# Reshaping an antibody Fv against a HAD family hydrolase

The starting design is an antibody Fv that sits on a largely helical face of a HAD family hydrolase from Pseudomonadota. The structures here are computed, so every effect on binding is a prediction rather than a measurement.

Target: MTIQAVIFDAFGTLMKIQDGSHPYRQLMKIGKAHGRRPRPDDASFLMKSAITLTQAAAHLGITASPEQLSTLETVLADEIAAAEAYPDGLKAVKLLQEQGIRIGVCSNLAFPYRQAVLRCYPTLDAYAFSCDLGVMKPEPAIYSWVCDQLGASPTASWMVGDSQRCDRDGPTAVGIRGFFVDRTCNNGDCPELVTFARKVLATAP

Starting design: VH: QVQLVQSGAEVKKPGASVKVSCKASGYTFTDHAMHWVRQAPGQGLEWMGYIWPKYGIIKYNEKFKGKATMTSDTSASTAYMELSSLRSDDTAVYYCARATPRRNNAMDYWGQGTTVTVSS VL: DIVMTQSPSTLSASVGDRVTITCKASQSVGYNVAWYQQKPGKAPKLLISDRGKLQSGVPSRFSGSGSGTEFTLTISSLQPDDFATYFCQQYDVSPYTFGQGTKLEIK

A model of the two together, with the target as the first chain:
């Protein structure tokens, strides 16, 4: 079996965001304080739409003052600026690229977080962002899309991420071999990305 | 060799609808997204959205949600755009345009345009 | 929405001149910018994608440069066929947006 492409999840896999700010959670709290009832599709709407936090507030019918929105936009910008690549992620990508393996990202994210991924990993071959495509993991279309952008069949593609549902099981439905990375409990298919990259290289001709 | 041939000009009354077709040839229809772009008289270009038949992905510019409906017929290599509840400010030339390969980015081949005129 | 602002709005030039058209994005778009030429009554024609990649069949006198928020289209030696309206477009972020256009006129 010849592996031609590798697909990474972004946050929790290739890179991390500092915990503690949660600007979209704060936005939802403002909505609740003014009587907005949360809807089951709020999160998927945010992840499927190419809109700012301020625009999302308007669409969701959240009443917030201009000062509140400006504060949340600043908190969001600071969170994005503080996001950083995992060192093993940078090394894994470099190892695979040096061997001619095409690299993609497949990520469920709200639109503003795109820039953190592109800043930390600017040279990848494809970026499947849910907010750009209007589809999200584990919908089959997002996996098929990223494989086609990489010029690789699903059966010649491996995927790794920190969600069993989205990054291991979801890819399997379209023929991609999925792996679960667990950085916290060491209860995954790999504990970090260099181990995963070496497994890819040991299997590739 | 790549060609996009659009349906002919339409004159409609306010409140009517119109469906513009874009027949593609010279390439594998499903391998590329099809964009729709409008140009009102004396105005610039405005992106309306795209449809990518292979994946079932449709993306609208929010401005045109509810106004435009994009569909395709892969067996006929044809993309469609329907405009509903026409108003006089919907008067424009409407173009289909093929996305460049692999990435849904630039628009490398354009149809000839379809003039839609809305008048009483 | 990302606003693409072109300058100048109108440019008068003579055959043989070197002309430059500038496009400024309201936020960074990386190098996801294309340039189109449109003649009256005709569809736009792609000249350049990915800020500087020349489309097949486009003369080498056309070039593009820039990144982030500022982009330029340069025509090194203007020919009679080049008098048209030019548009920049970003495709980094939906909705994809065009500049307002630059009309290049014969002096």
């Amino acid at each position: 079996m010849t592996i031609q492409a590798v697909i990474f999840d972004a946050f929790g896999t290739l890179m991390k965001i500092q915990d503690g700010s949660h600007p979209y959670r704060q936005l939802m709290k403002i909505g609740k304080a003014h009587g907005r009832r949360p809807r089951p599709d709020d999160a998927s709407f945010l992840m499927k739409s190419a809109i700012t936090l301020t625009q999302a507030a308007a669409h969701l019918g959240i009443t917030a003052s201009p000062e509140q929105l400006s504060t949340l936009e600043t908190v969001l910008a600071d969170e994005i600026a503080a996001a950083e690549a995992y060192p093993d992620g940078l090394k894994a990508v470099k190892l695979l690229q040096e061997q001619g393996i095409r690299i993609g990202v497949c990520s469920n994210l709200a639109f503003p977080y795109r820039q953190a991924v592109l800043r930390c990993y600017p040279t990848l071959d494809a970026y499947a962002f849910s907010c750009d495509l209007g589809v999200m993991k584990p919908e089959p279309a997002i996996y098929s899309w990223v494989c086609d952008q990489l010029g690789a069949s699903p059966t010649a593609s491996w995927m790794v991420g920190d969600s069993q549902r989205c990054d291991r099981d979801g890819p399997t439905a379209v023929g991609i071999r999925g792996f679960f990375v667990d950085r916290t409990c060491n209860n995954g298919d790999c504990p970090e990305l260099v181990t995963f990259a070496r497994k890819v290289l040991a299997t590739a001709p | 060799q790549v060609q996009l041939v659009q349906s002919g000009a339409e004159v409609k009354k306010p409140g009517a609808s119109v469906k513009v077709s874009c027949k593609a040839s010279g390439y594998t229809f499903t391998d590329h997204a099809m964009h729709w772009v409008r140009q009102a008289p004396g105005q610039g270009l405005e992106w309306m959205g795209y449809i990518w038949p292979k994946y079932g992905i449709i993306k609208y510019n929010e401005k045109f949600k509810g106004k435009a409906t994009m569909t395709s017929d892969t067996s006929a290599s044809t993309a469609y755009m329907e405009l509903s509840s026409l108003r006089s400010d919907d008067t424009a030339v409407y173009y289909c345009a093929r996305a460049t390969p692999r990435r849904n980015n630039a628009m490398d081949y354009w149809g000839q345009g379809t003039t839609v005129t809305v008048s009483s | 929405d990302i606003v693409m602002t072109q300058s100048p709005s109108t440019l008068s030039a003579s055959v043989g001149d070197r002309v430059t058209i500038t496009c400024k994005a309201s936020q960074s778009v990386g190098y996801n910018v294309a340039w189109y030429q449109q003649k009256p009554g005709k569809a736009p024609k792609l000249l350049i994608s990915d800020r500087g990649k020349l489309q097949s069949g486009v003369p080498s006198r056309f070039s593009g440069s820039g990144s982030g928020t500022e982009f330029t289209l340069t025509i090194s030696s203007l020919q009679p066929d080049d008098f048209a309206t030019y548009f920049c477009q970003q495709y980094d972020v939906s909705p994809y947006t065009f500049g307002q256009g630059t009309k290049l006129e014969i002096k």

Numbering is sequential along each chain. H: and L: mark the antibody's heavy and light chains, and target residues have no prefix.

In CDR-H2, H:Trp52 and H:Tyr55 lie against Trp145, H:Lys54 forms a salt bridge with Asp148, H:Ile57 meets Val135, and H:Lys59 hydrogen-bonds to the Cys131 backbone. CDR-H3 reaches Gln149, while in CDR-L3, L:Asp92 pairs with Arg114 and L:Val93 rests on Phe111.

## Phenylalanine in place of H:Asn105

This substitution is predicted to impair binding. The CDR-H3 asparagine has no persistent target contact, and the candidate cannot be placed reliably, so contacts do not explain the loss.

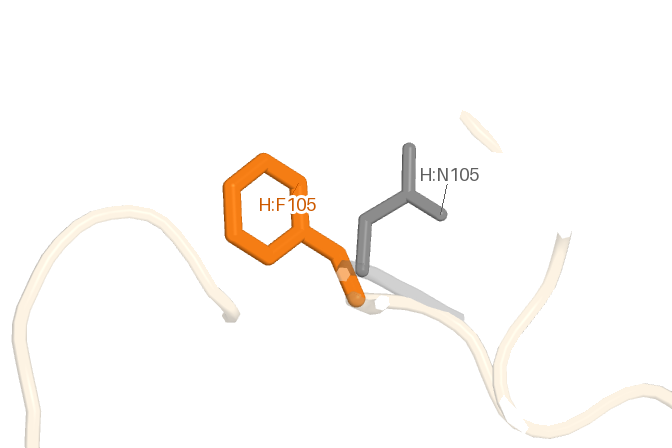
Phenylalanine (orange) in place of H:Asn105 (gray), laid onto the earlier pose, with no target residue (otherwise blue) close enough to draw. Here and below, any dashes link polar atoms that lie close in one sampled model; the text counts only contacts that most of the models share.

## Introducing H:Gln55, H:Lys101, L:Ile30 and L:Pro93

Glutamine in place of H:Tyr55, lysine in place of H:Pro101, isoleucine in place of L:Gly30 and proline in place of L:Val93 are together predicted to improve binding. This candidate becomes the incumbent.

The glutamine keeps tyrosine's hydrogen bond to Asp148, adds one to Ser144 and reaches Ala141. An amide, able to donate and accept, plausibly suits this partly polar helix. L:Pro93 still meets Phe111, while H:Lys101 and L:Ile30 have no regular partner. Elsewhere, H:Tyr50 gains a hydrogen bond to the Asp132 backbone, and L:Asp92 loses its backbone bond to Arg114. No single substitution can be credited from this comparison.

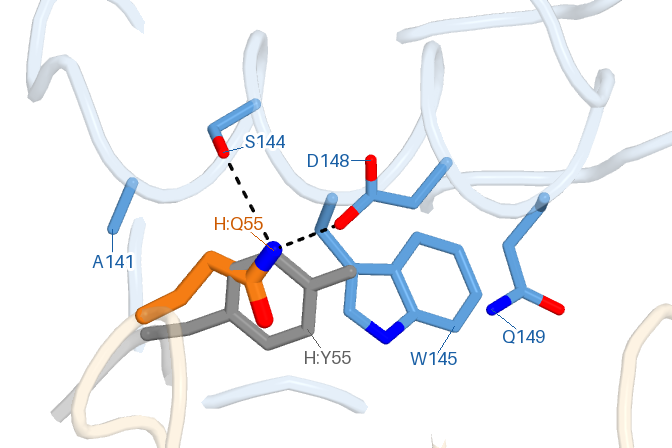
Glutamine in place of H:Tyr55, with Ala141, Ser144, Trp145 and Asp148.

## Arginine in place of H:Lys59

Arginine here is predicted to impair binding. The CDR-H2 lysine bonds to the Cys131 backbone and leans on Asp132, whereas arginine bonds to the backbones of Lys48, Cys131 and Asp132. The pose also shifts, so the added bonds may come at the expense of overall fit.

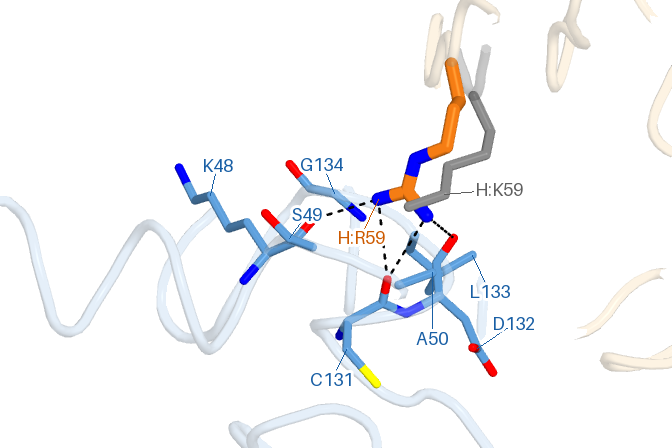
Arginine in place of H:Lys59, with Lys48, Cys131 and Asp132.

## Introducing H:Tyr55 and L:Ile93

Tyrosine in place of H:Gln55, with isoleucine in place of L:Pro93, is predicted to impair binding severely. The pair alters contacts with the Ser144 helix and Phe111 at once, and no dependable complex emerges to separate their effects.

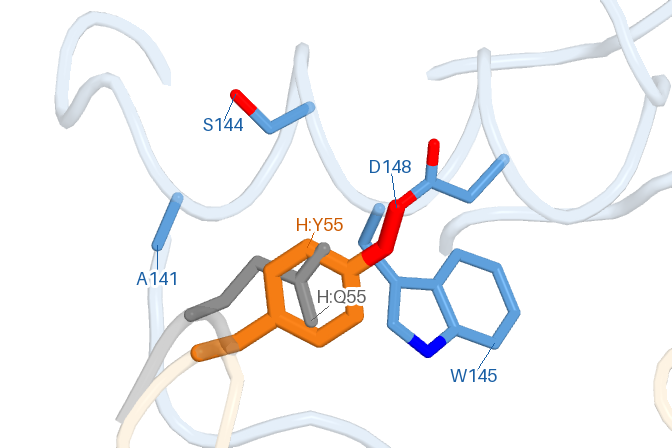
Tyrosine in place of H:Gln55, with Ser144, Trp145 and Asp148.

## Introducing H:Tyr52, H:Asn54, H:Val57 and H:Gln102

This candidate has tyrosine in place of H:Trp52, asparagine in place of H:Lys54, valine in place of H:Ile57 and glutamine in place of H:Arg102. It is predicted to impair binding greatly. Its placement is uncertain, but losing the Asp148 salt bridge could matter, as could shortening the side chain nestled among Leu133, Val135, Ala141 and Trp145.

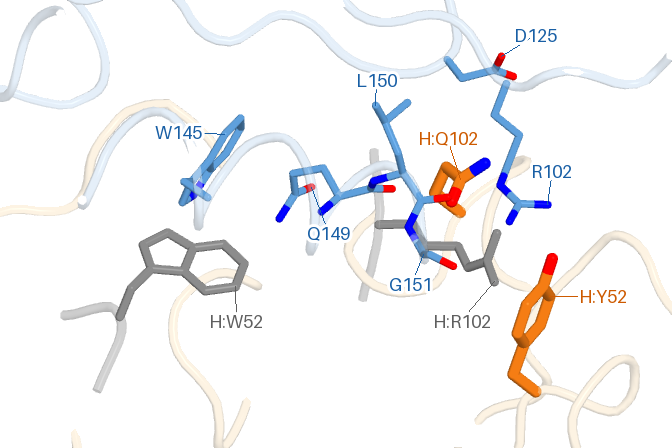
Glutamine in place of H:Arg102 and tyrosine in place of H:Trp52, with Trp145, Gln149 and Leu150.

## Tyrosine in place of H:Gln55

Alone, this reversion is predicted to impair binding sharply, and it leaves no convincing pose. That isolates glutamine's value, probably its bonding to both Ser144 and Asp148. The starting design accommodates tyrosine, so the penalty may depend on the other substitutions now present.

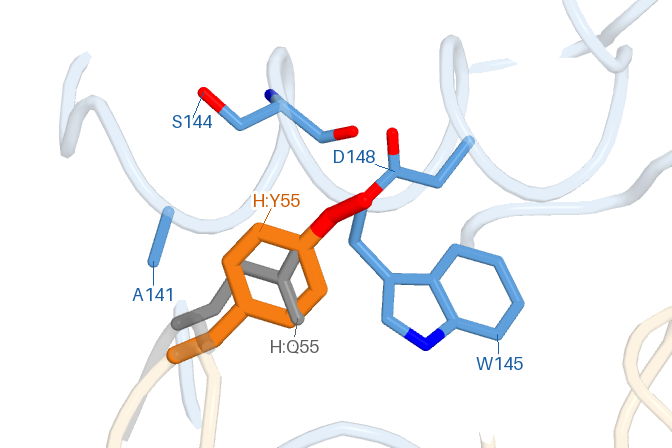
Tyrosine in place of H:Gln55, with Ala141, Ser144, Trp145 and Asp148.

## Introducing H:Lys103 and L:Asn92

Lysine in place of H:Arg103 and asparagine in place of L:Asp92 are predicted to impair binding heavily. In the incumbent, the arginine bonds to the Leu124 backbone, and the aspartate pairs with Arg114 while lying near Asp132. Asparagine would ease that repulsion but forfeit the salt bridge. Without a trustworthy pose, either substitution could be responsible.

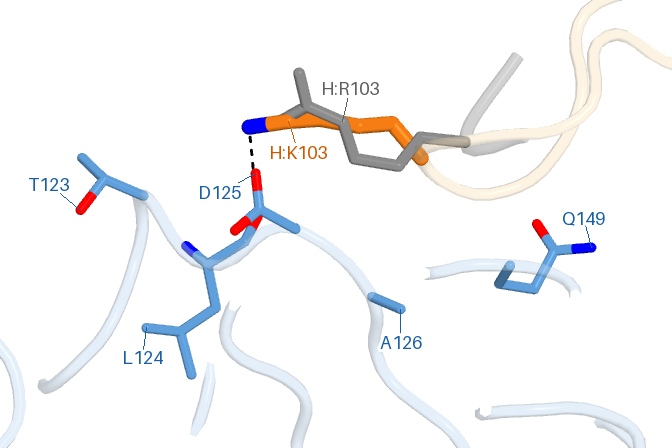
Lysine in place of H:Arg103, with Leu124 and Asp125.

## Introducing H:His50, H:Leu54, H:Gly58 and H:Arg59

Here CDR-H2 takes histidine in place of H:Tyr50, leucine in place of H:Lys54, glycine in place of H:Ile58 and arginine in place of H:Lys59. The combination is predicted to impair binding severely, with the docking unresolved. Leucine cannot pair with Asp148, histidine may fall short of the Asp132 backbone, and glycine may loosen the loop.

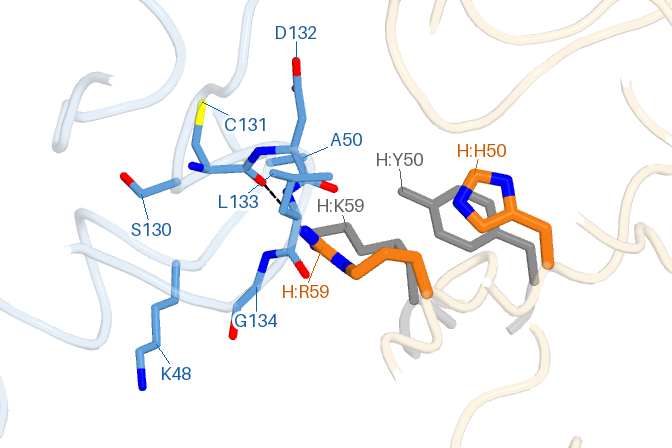
Arginine in place of H:Lys59 and histidine in place of H:Tyr50, with Cys131, Asp132 and Leu133.

## Introducing H:Asp50, H:Leu55, H:Leu58 and L:Tyr92

Aspartate in place of H:Tyr50, leucine in place of both H:Gln55 and H:Ile58, and tyrosine in place of L:Asp92 are predicted to impair binding greatly. No reliable arrangement is found. The set removes glutamine's hydrogen bonds and the Arg114 salt bridge, and may put another negative charge near Asp132.

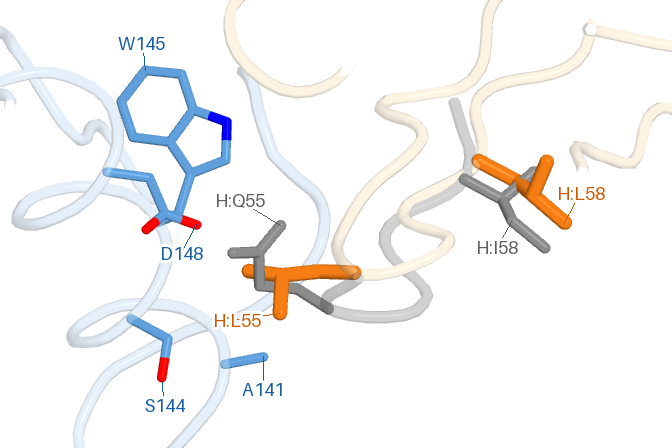
Leucine in place of H:Gln55 and H:Ile58, with Ser144, Trp145 and Asp148.

## Tyrosine in place of H:Trp52

By itself, this substitution is predicted to improve binding, and it joins the incumbent. Both rings lie against Trp145, so the contacts do not explain the gain, though the smaller ring may fit more comfortably. The earlier combination containing this tyrosine gives no sign of its benefit.

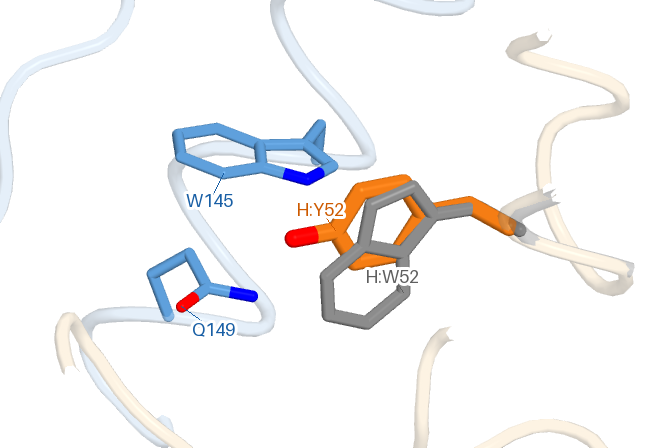
Tyrosine in place of H:Trp52, with Trp145 and Gln149.

## Phenylalanine in place of H:Asn105, alongside H:Tyr52

On the new incumbent, this substitution is predicted to impair binding strongly. Again the asparagine has no lasting target partner, and the candidate has no clear placement. Perhaps the bulky ring disturbs the shape of CDR-H3.

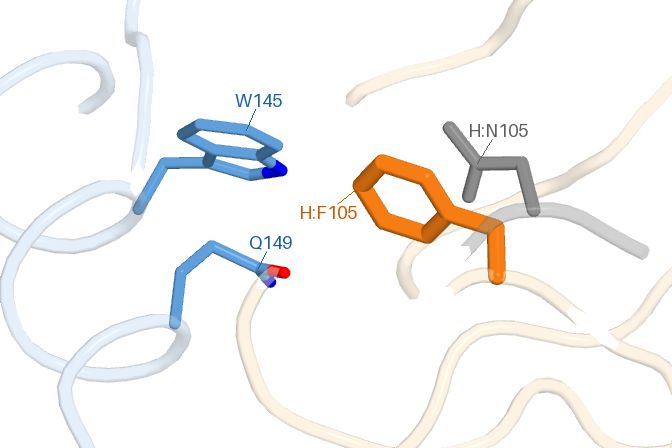
Phenylalanine in place of H:Asn105, with Trp145 and Gln149.

## Introducing H:His50, H:Trp52, L:Arg92 and L:Tyr94

Histidine in place of H:Tyr50, tryptophan in place of H:Tyr52, arginine in place of L:Asp92 and tyrosine in place of L:Ser94 are predicted to impair binding severely. In a shifted pose, L:Arg92 bonds to Tyr127 and the backbones of Pro122 and Leu124, while L:Tyr94 meets Asp132. These contacts apparently cannot make up for losing the Arg114 salt bridge and the hydrogen bonds from H:Tyr50 and H:Lys59.

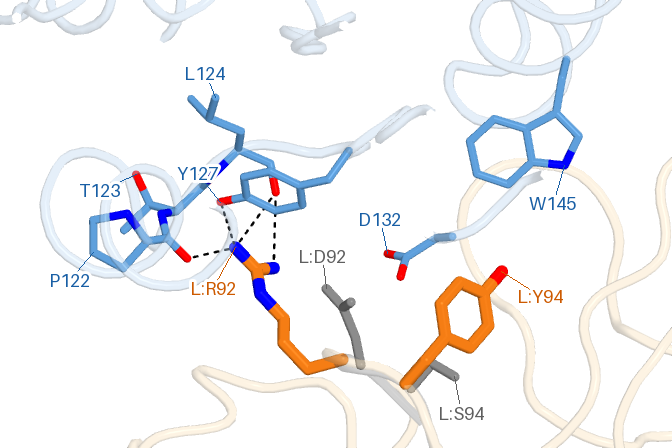
Arginine in place of L:Asp92 and tyrosine in place of L:Ser94, with Pro122, Leu124, Tyr127 and Asp132, the old binder laid onto the new pose.

## Histidine in place of L:Pro95

Histidine at this CDR-L3 position is predicted to improve binding and is carried forward. Neither residue consistently touches the target, so the effect is probably indirect, perhaps through a less constrained backbone. L:Tyr31 gains contact with Leu118 and L:Pro93 trades Phe111 for Asp132, although H:Tyr50 loses its hydrogen bond.

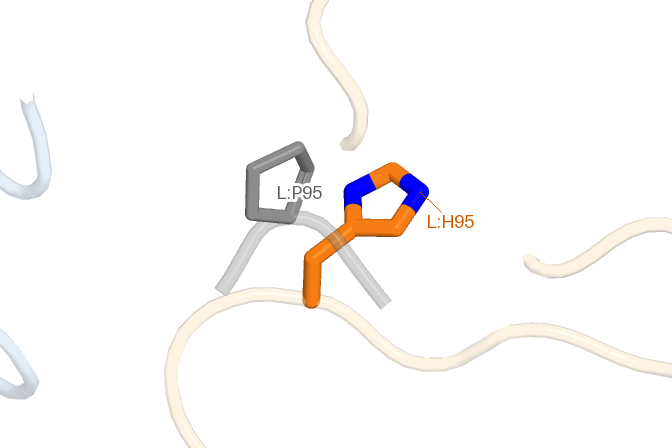
Histidine in place of L:Pro95, with no target residue close enough to draw.

## Introducing H:Tyr57 and H:Tyr59

Tyrosine in place of both H:Ile57 and H:Lys59 is predicted to impair binding sharply. The isoleucine fits against Leu133, Val135 and Trp145, while the lysine now only grazes the target. Two rings may crowd this region, but the pose is too uncertain to tell.

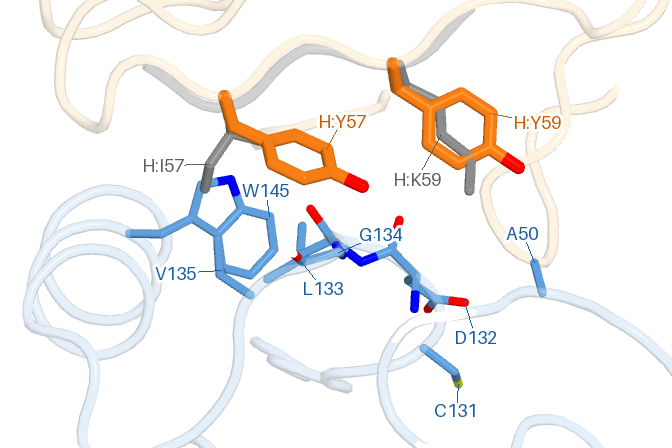
Tyrosine in place of H:Ile57 and H:Lys59, laid onto the earlier pose, with Asp132, Leu133, Val135 and Trp145.

## Introducing H:Gly33 and H:Phe102

Glycine in place of H:Ala33, with phenylalanine in place of H:Arg102, is predicted to improve binding greatly, and both enter the incumbent. Where arginine only brushes Gln149, H:Phe102 lies against Leu150 and the target's own Arg102, and forms a main-chain hydrogen bond with the Gln149 backbone. A neutral ring plausibly suits these hydrophobic and cationic neighbours better than another positive charge.

H:Lys101 now bonds to the Asp148 backbone, H:Arg103 exchanges its Leu124 bond for a main-chain one with Asp125, and H:Tyr50 regains Asp132. Neither alanine nor glycine holds a target contact, but an indirect contribution remains possible.

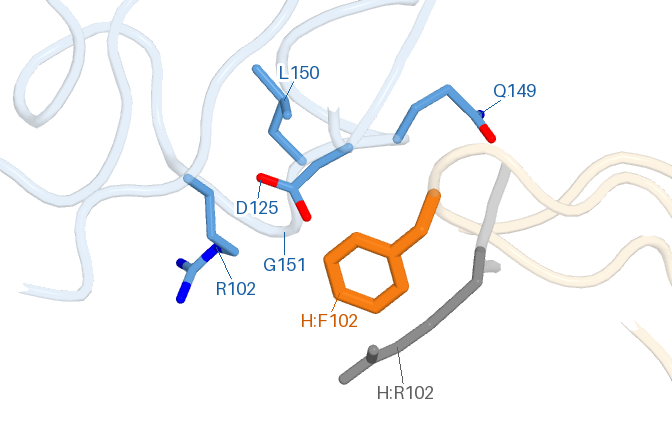
Phenylalanine in place of H:Arg102, with the target's Arg102, Gln149 and Leu150.

## Isoleucine in place of H:Tyr52

This change is predicted to impair binding heavily. Isoleucine scarcely reaches Trp145, H:Ile57 loses Leu133, and H:Lys101 loses its bond to Asp148. Tyrosine and tryptophan both maintain the Trp145 contact, suggesting that a broad aromatic face matters.

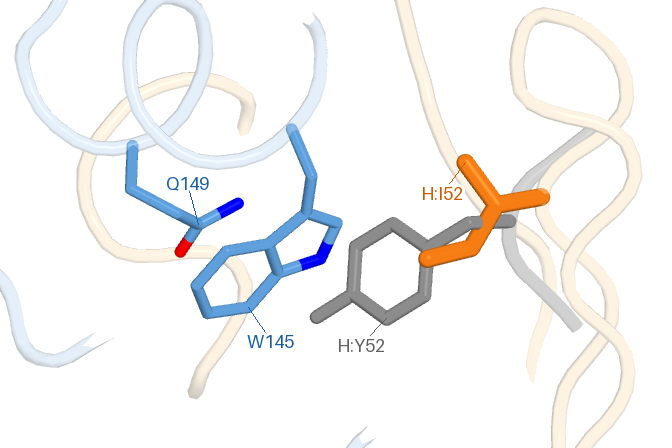
Isoleucine in place of H:Tyr52, with Trp145 and Gln149.

## The resulting design and the target's preferences

The best design carries H:Gly33, H:Tyr52, H:Gln55, H:Lys101, H:Phe102, L:Ile30, L:Pro93 and L:His95. Together these are predicted to improve binding greatly over the start, with a confidently modelled interface.

Final design: VH: QVQLVQSGAEVKKPGASVKVSCKASGYTFTDHGMHWVRQAPGQGLEWMGYIYPKQGIIKYNEKFKGKATMTSDTSASTAYMELSSLRSDDTAVYYCARATKFRNNAMDYWGQGTTVTVSS VL: DIVMTQSPSTLSASVGDRVTITCKASQSVIYNVAWYQQKPGKAPKLLISDRGKLQSGVPSRFSGSGSGTEFTLTISSLQPDDFATYFCQQYDPSHYTFGQGTKLEIK

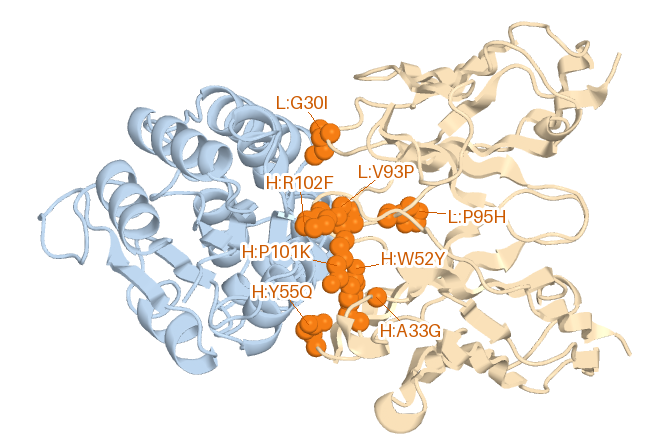
The final complex, with the target pale blue, the binder pale orange and side chains that differ from the start as orange spheres.

The predictions favor a binder centred on the Trp145 helix. CDR-H2 supplies an aromatic ring at H:Tyr52, an amide at H:Gln55 for Ser144 and Asp148, a positive charge at H:Lys54 and a branched hydrophobe at H:Ile57. CDR-H3 adds a neutral ring at H:Phe102 beside Leu150, flanked by hydrogen bonds to the target backbone. On the light chain, acidic L:Asp92 pairs with Arg114, L:Ile30 and L:Tyr31 cover Leu118, and L:His95 seems to help indirectly. Of these preferences, only H:Tyr52, H:Gln55 and L:His95 are isolated by single substitutions.

The predictions disfavor isoleucine in place of H:Tyr52, tyrosine in place of H:Gln55, arginine in place of H:Lys59 and phenylalanine in place of H:Asn105, along with every tested combination that sacrifices the Asp148 or Arg114 salt bridge.